A nanobody against a Cloacimonadota pyridoxamine 5'-phosphate oxidase domain

The target is a pyridoxamine 5'-phosphate oxidase N-terminal domain-containing protein from a Cloacimonadota bacterium, possibly just one domain of it. The binder is a nanobody (VHH), numbered sequentially rather than by an antibody scheme.

Target sequence: MFENIKQEIFSQFKEMQTVFFATCDNERPYVRPMLLLYVNDKFLVATGTEDAKTPQLKINPNFEFCYFIEKDSGHGYIRGTGRVEFIQDIQIRKHFIDKFSYIRHYWQEPEDPSYILLQLHVDSFEYMRPGEQTSEKVQL

Starting nanobody: DVQLVESGGGLVQPGGSLRLSCAASESISISDPMAWYRQGPGEQRELVAVILGLVFTDYADSVKGRFTISRDNAKNMVYLLMSNLRPEDTAVYYCNRLDSEPWGQGTQVTVSS

The site on the target combines strand residues (M16 to F20, P33, L35, Y67, F68, E70), helical residues (K99, S101, Y102, H105, Y106) and the loop residues K14 and F100. However plausible they look, all structures and binding effects here are computed predictions, not measurements. Each candidate carries mutations in the binder and is compared with the template, the best design so far.

1. The first candidate is P33->H/D58->N. Binder P33, in CDR1, rests against target M16, Q17 and L35, while D58, in CDR2, contacts and hydrogen-bonds to target Y106. The pair is predicted to underperform the template badly. No reliable bound arrangement emerges; histidine may be too bulky, or asparagine a poorer partner for the tyrosine.

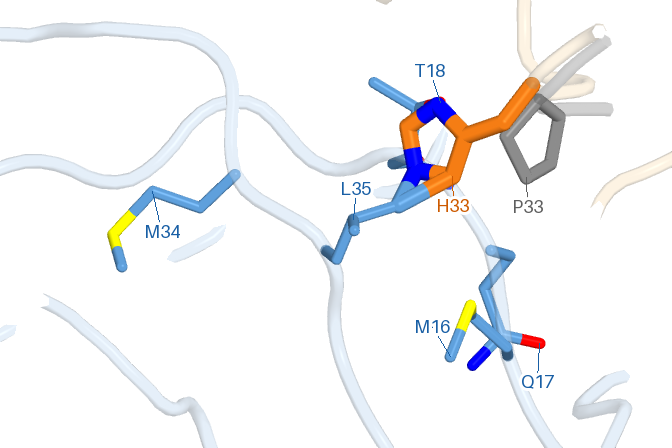
P33->H near target M16, Q17 and L35, with the old side chain gray, the new one orange and target residues blue. Throughout, dashed lines are the polar contacts of just the one model drawn; the text goes by what most predictions agree on, which may be fewer bonds.

2. Binder I30 lies against target F68 and hydrogen-bonds through its backbone to target E70, while R97, in CDR3, sits near the like-charged target K14. If I30->L/R97->Y is made, binding is likely to be poorer. L30 keeps the backbone bond but loses F68, and Y97 only grazes target M16. Relieving the charge repulsion apparently does not cover the losses.

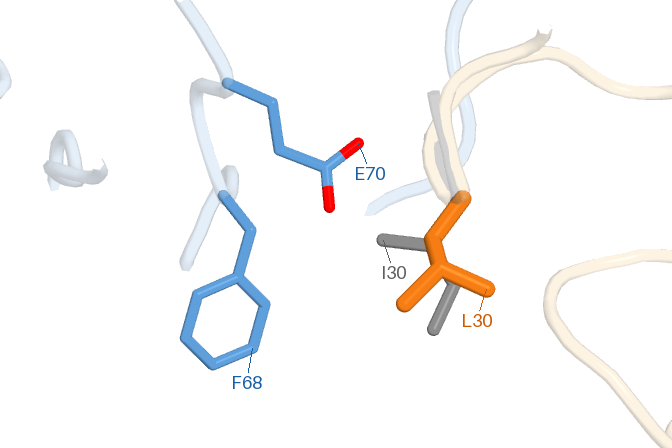
I30->L beside target F68 and E70.

3. In CDR2, L52 touches target L35 and F56 touches target P33. If the binder takes on L52->I/F56->I, its engagement is expected to be enhanced, so this becomes the template. I52 reaches target T18 as well as L35, while I56 only brushes target P33. Binder S29 settles against target E70, though binder L47 and L98 lose target H105 and L35 respectively. Isoleucine's branching may suit these strands, but neither mutation can be credited alone.

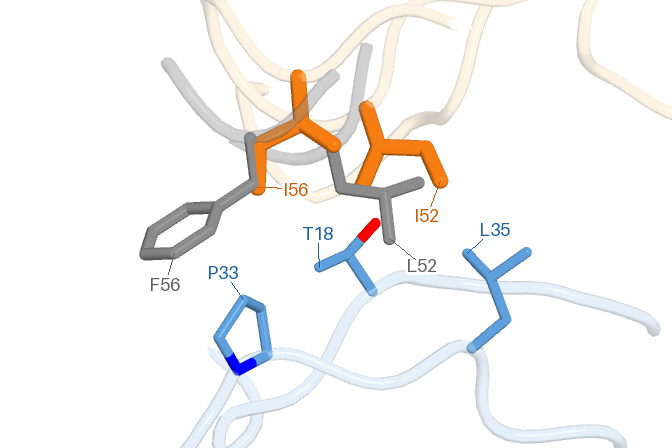
L52->I/F56->I with target T18, P33 and L35.

4. Next is I30->L/S31->D. Beside I30 and its contacts with target F68 and E70, binder S31 pairs backbone to backbone with target T18, touches Y67 and hydrogen-bonds to the F68 backbone. This candidate is a much weaker predicted binder, with no dependable placement. I30->L was also in candidate 2, so suspicion falls on the aspartate, a charge close to aromatic rings and target E70.

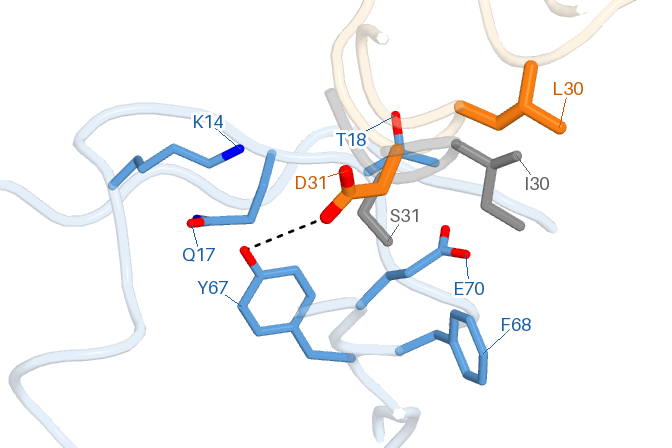
I30->L/S31->D among target T18, Y67, F68 and E70.

5. Binder I28 only skims target E70, whereas L98 nestles against target M16 and Y102. The I28->P/L98->A variant is modelled to engage far less strongly than the template, and its position on the target is uncertain. Alanine probably leaves a hydrophobic gap, although proline could also distort CDR1.

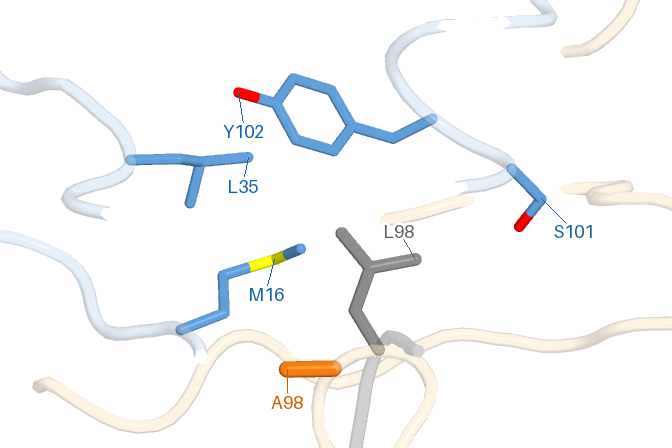
L98->A near target M16, L35 and Y102.

6. Binder I52 covers target T18 and L35. D99 touches target M16, F100 and S101, and hydrogen-bonds to the S101 side chain and the backbone of S101 and Y102. The set I52->E/D99->K is predicted to fall far below the template. No convincing complex forms. Glutamate brings charge to a largely nonpolar contact, and lysine cannot accept hydrogen bonds as aspartate does; either could be responsible.

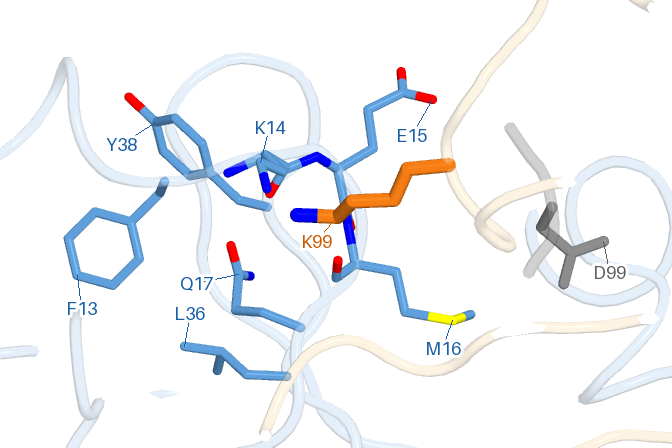
D99->K, laid onto the earlier design's pose, near target K14, E15 and M16.

7. Binder S29 touches and hydrogen-bonds to target E70, and S31 engages target T18, Y67 and F68. With S29->N/S31->T, binding is likely to be much poorer. N29 loses its hydrogen bond and only grazes target K14 and E70. T31 adds bonding to T18 and trades the F68 hydrogen bond for packing. The lost bonds may contribute, but hardly explain so large a drop.

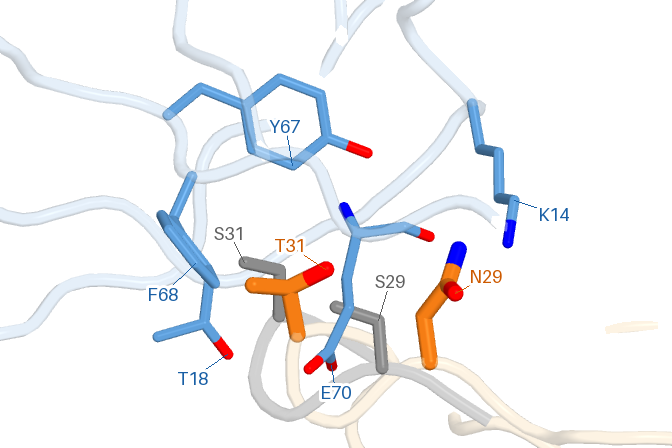
S29->N/S31->T with target K14, T18, Y67, F68 and E70.

8. The mutations S29->G/L98->Y replace the serine bonded to target E70 and the leucine against target M16 and Y102. Engagement will likely be impaired. Y98 keeps both neighbours and adds target L35, while binder I30, S31 and R97 gain contacts with target F20, T18 and M16 respectively. G29, however, loses its hydrogen bond. That loss, or a looser CDR1, may outweigh the added contacts.

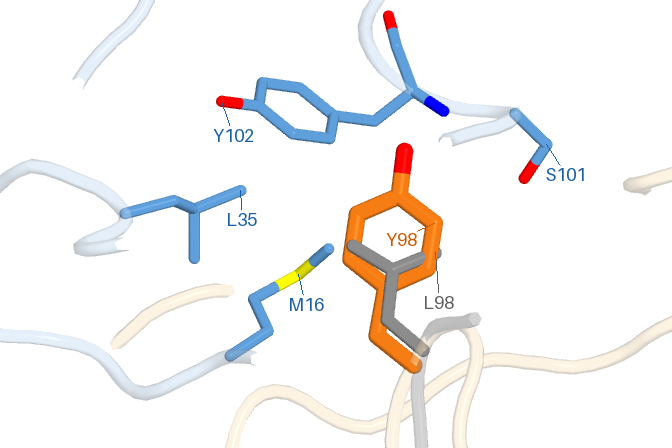
L98->Y among target M16, L35, S101 and Y102.

9. Binder I30 contacts target F68 and E70, and D32 forms a salt bridge with target K14. As a variant of the template, I30->M/D32->E is predicted to be a far weaker binder. E32 keeps the bridge and leans on K14, while M30 keeps its backbone bond but loses F68. These modest shifts leave the size of the decline unexplained.

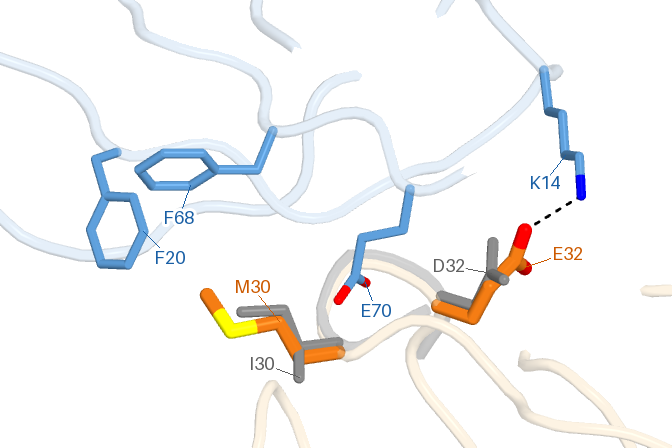
I30->M/D32->E near target K14, F20, F68 and E70.

10. The single mutation D99->F replaces the aspartate bonded to target S101 and Y102. The variant is computed to engage much less strongly than the template, and it finds no trustworthy binding position. Here the cause is isolated. A small carboxylate probably suits the backbone NH groups at the start of the target helix, whereas a phenyl ring adds bulk and cannot replace those bonds.

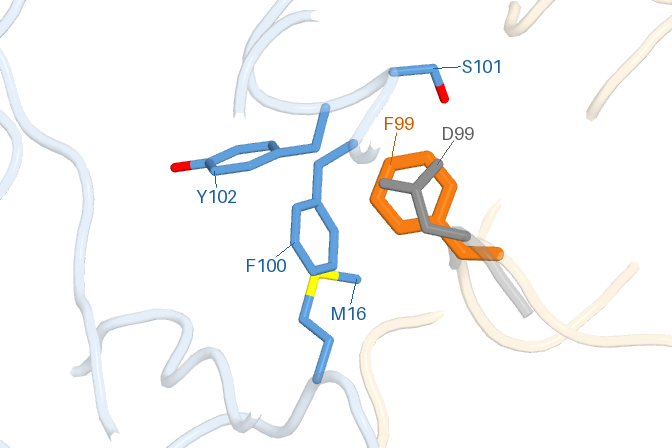
D99->F beside target M16, F100, S101 and Y102.

11. G53->L adds a side chain to CDR2 where glycine makes no lasting target contact. It is predicted to outperform the template and is carried forward. L53 lies across target T18, F20 and P33, and binder S31 gains a backbone hydrogen bond to T18, although S29 sits less closely against target E70. Leucine probably buries a hydrophobic patch that glycine left uncovered.

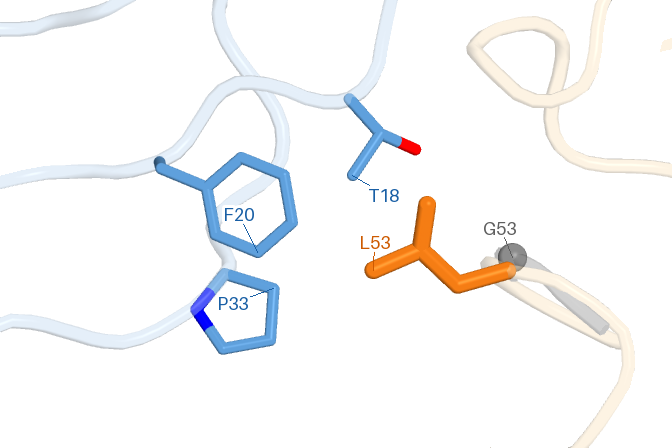
G53->L with target T18, F20 and P33.

12. Binder L53 now covers that patch, and D58 contacts and hydrogen-bonds to target Y106. If L53->G/D58->S is made, binding is expected to be far poorer. G53 only skims target T18, and binder S31 loses its added bond. S58 keeps a hydrogen bond to Y106 but no longer packs against it. Undoing the previous gain presumably accounts for some of the fall, so the serine's share is unclear.

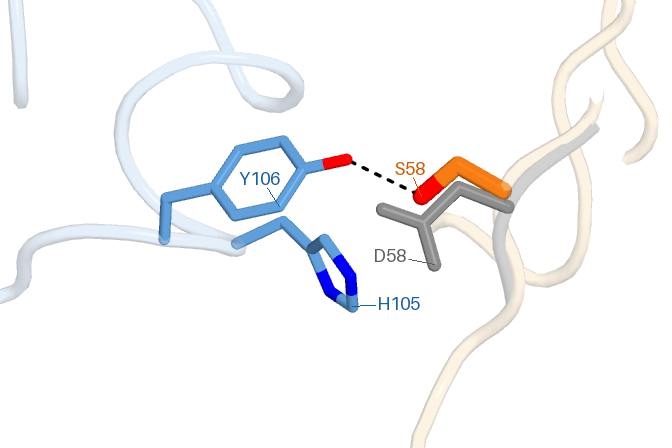
D58->S near target H105 and Y106.

13. Binder P33 sits against target M16, Q17 and L35. If the binder takes on P33->A, its engagement will likely be preserved, and the template stays. A33 only brushes target T18 and L35, while binder I30 and I56 lose target F68 and P33 respectively. Proline's contacts thus seem dispensable, suggesting that candidate 1 suffered from histidine or from D58->N.

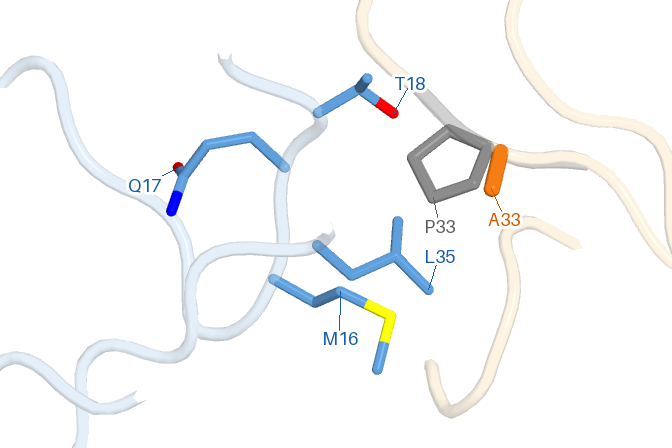
P33->A among target M16, Q17, T18 and L35.

14. L53->F enlarges the residue lying on target T18, F20 and P33. The result is a weaker predicted binder than the template. F53 touches the same residues, but binder S31 loses its added backbone bond to T18. With glycine and phenylalanine both behind leucine, the patch seems to prefer a medium-sized aliphatic group; a rigid ring may nudge CDR1 out of place.

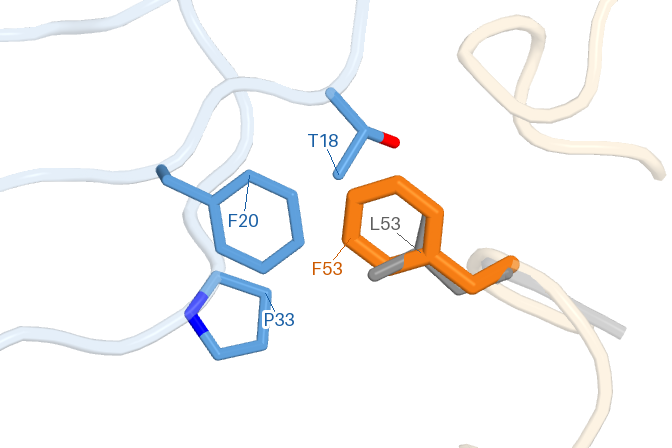
L53->F with target T18, F20 and P33.

15. Binder S31 engages target T18, Y67 and F68, and D32 pairs with target K14. The S31->R/D32->Y variant is modelled to engage far less strongly. R31 keeps the T18 bonds and hydrogen-bonds to Y67 instead of F68. Y32 touches K14 and Q17 without a salt bridge. Binder I30 loses target F68 and E70, and binder P33 loses target M16, so the larger residues probably unseat CDR1.

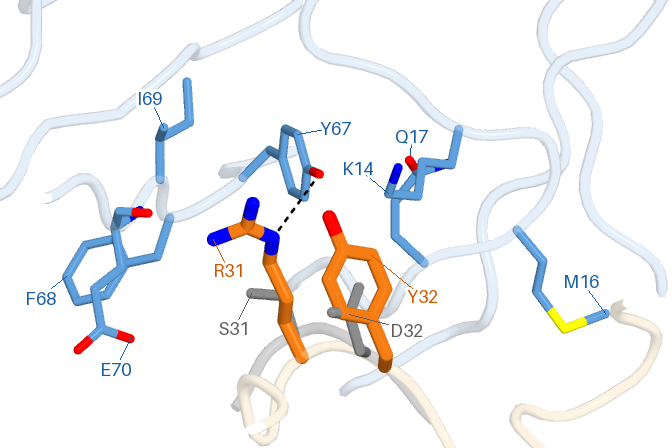
S31->R/D32->Y near target K14, Q17, Y67, F68 and E70.

16. Binder S29 hydrogen-bonds to target E70, and D99 to target S101 and Y102. The set S29->P/D99->T is predicted to underperform the template. P29 merely rests against E70, and T99 loses the helix, only grazing target E15. Binder I30 also loses target F68. New contacts from binder D32 to target K14 and binder L47 to target Y102 apparently cannot replace the missing hydrogen bonds.

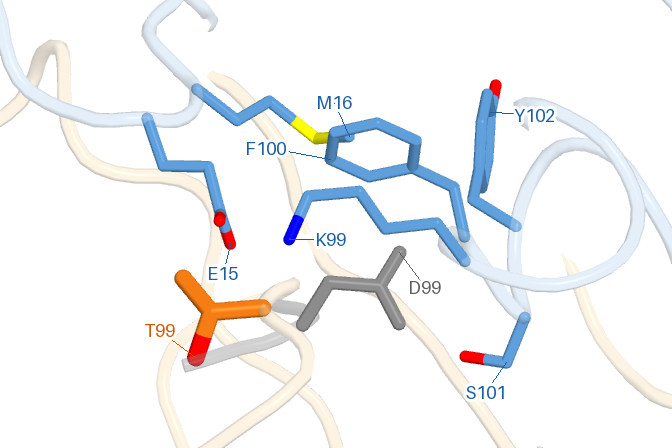
D99->T near target E15, M16, S101 and Y102.

17. Binder S31 bonds to target T18 and F68 and touches Y67, while V55 has no persistent target contact. If S31->M/V55->T is made, binding is likely to be better, and this becomes the template. M31 gives up the F68 hydrogen bond but keeps the backbone bonds to T18 and spreads over target T18, F20, Y67 and F68. Binder I30 loses target F68 and E70, and T55 makes no steady contact. Flexible, nonpolar methionine plausibly suits this aromatic cluster, though an indirect contribution from T55 remains possible.

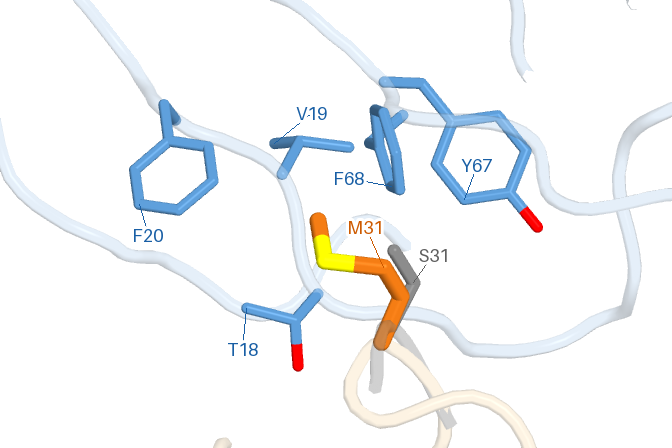
S31->M among target T18, F20, Y67 and F68.

18. Binder M31 lies against target T18, F20, Y67 and F68. If the binder takes on M31->R, its engagement is expected to be severely impaired. R31 keeps T18 and F68, hydrogen-bonds to the F68 backbone and forms a salt bridge with target E70. But it abandons F20 and Y67, and binder P33 loses target Q17. Covering the aromatic rings seems worth more than the new ion pair.

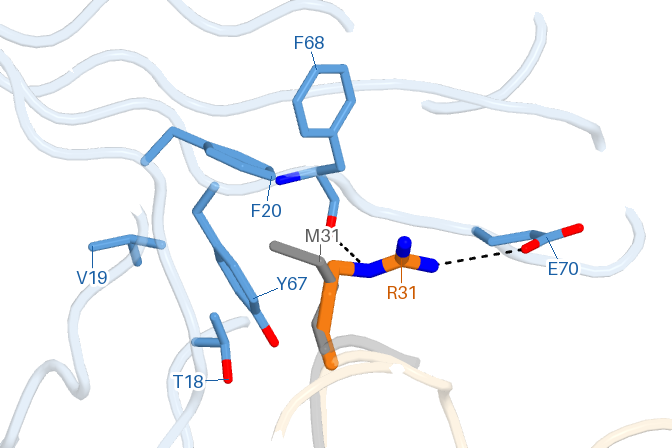
M31->R with target T18, F20, Y67, F68 and E70.

The best design overall is candidate 17, carrying S31->M/L52->I/G53->L/V55->T/F56->I. It is predicted to bind far better than the start, with a confidently modelled interface.

Final nanobody: DVQLVESGGGLVQPGGSLRLSCAASESISIMDPMAWYRQGPGEQRELVAVIILLTITDYADSVKGRFTISRDNAKNMVYLLMSNLRPEDTAVYYCNRLDSEPWGQGTQVTVSS

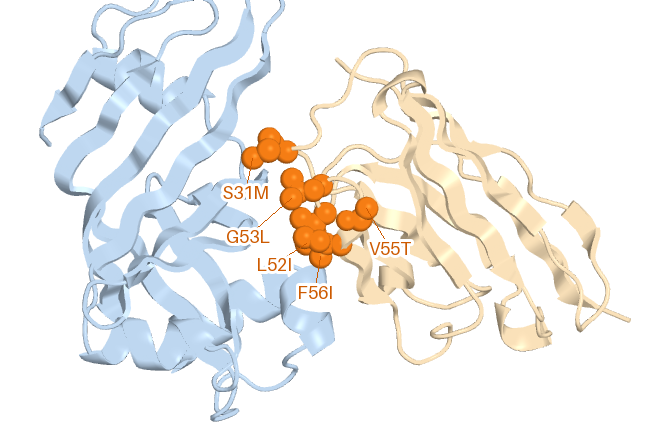
The whole final complex, with the target pale blue, the binder pale orange and side chains that differ from the start as orange spheres.

The predictions favor a binder that covers the target's strands with well-fitted nonpolar side chains. That means methionine at binder position 31 against target F20, Y67 and F68, with its backbone paired to T18, and leucine at 53 over target T18, F20 and P33. Isoleucines at 52 and 56, favored as a pair, meet target L35 and P33, while binder L98 lies against target M16 and Y102.

Around this core, the predictions favor short polar residues. Binder D99, bonded to target S101 and Y102, has the clearest support. Binder S29 to target E70, D32 to target K14 and D58 to target Y106 also look worth keeping, though each was changed only alongside another mutation. In the final model, binder Y37 and L47 also meet target S101, and the backbone of binder Y59 bonds to target H105. Binder position 33 accepts proline or alanine.

The predictions argue against charge at binder position 31, glycine or phenylalanine at 53, and replacing the aspartate at 99. Additional contacts, even a salt bridge, appear to be a poor trade when they cost hydrophobic coverage or a well-placed hydrogen bond.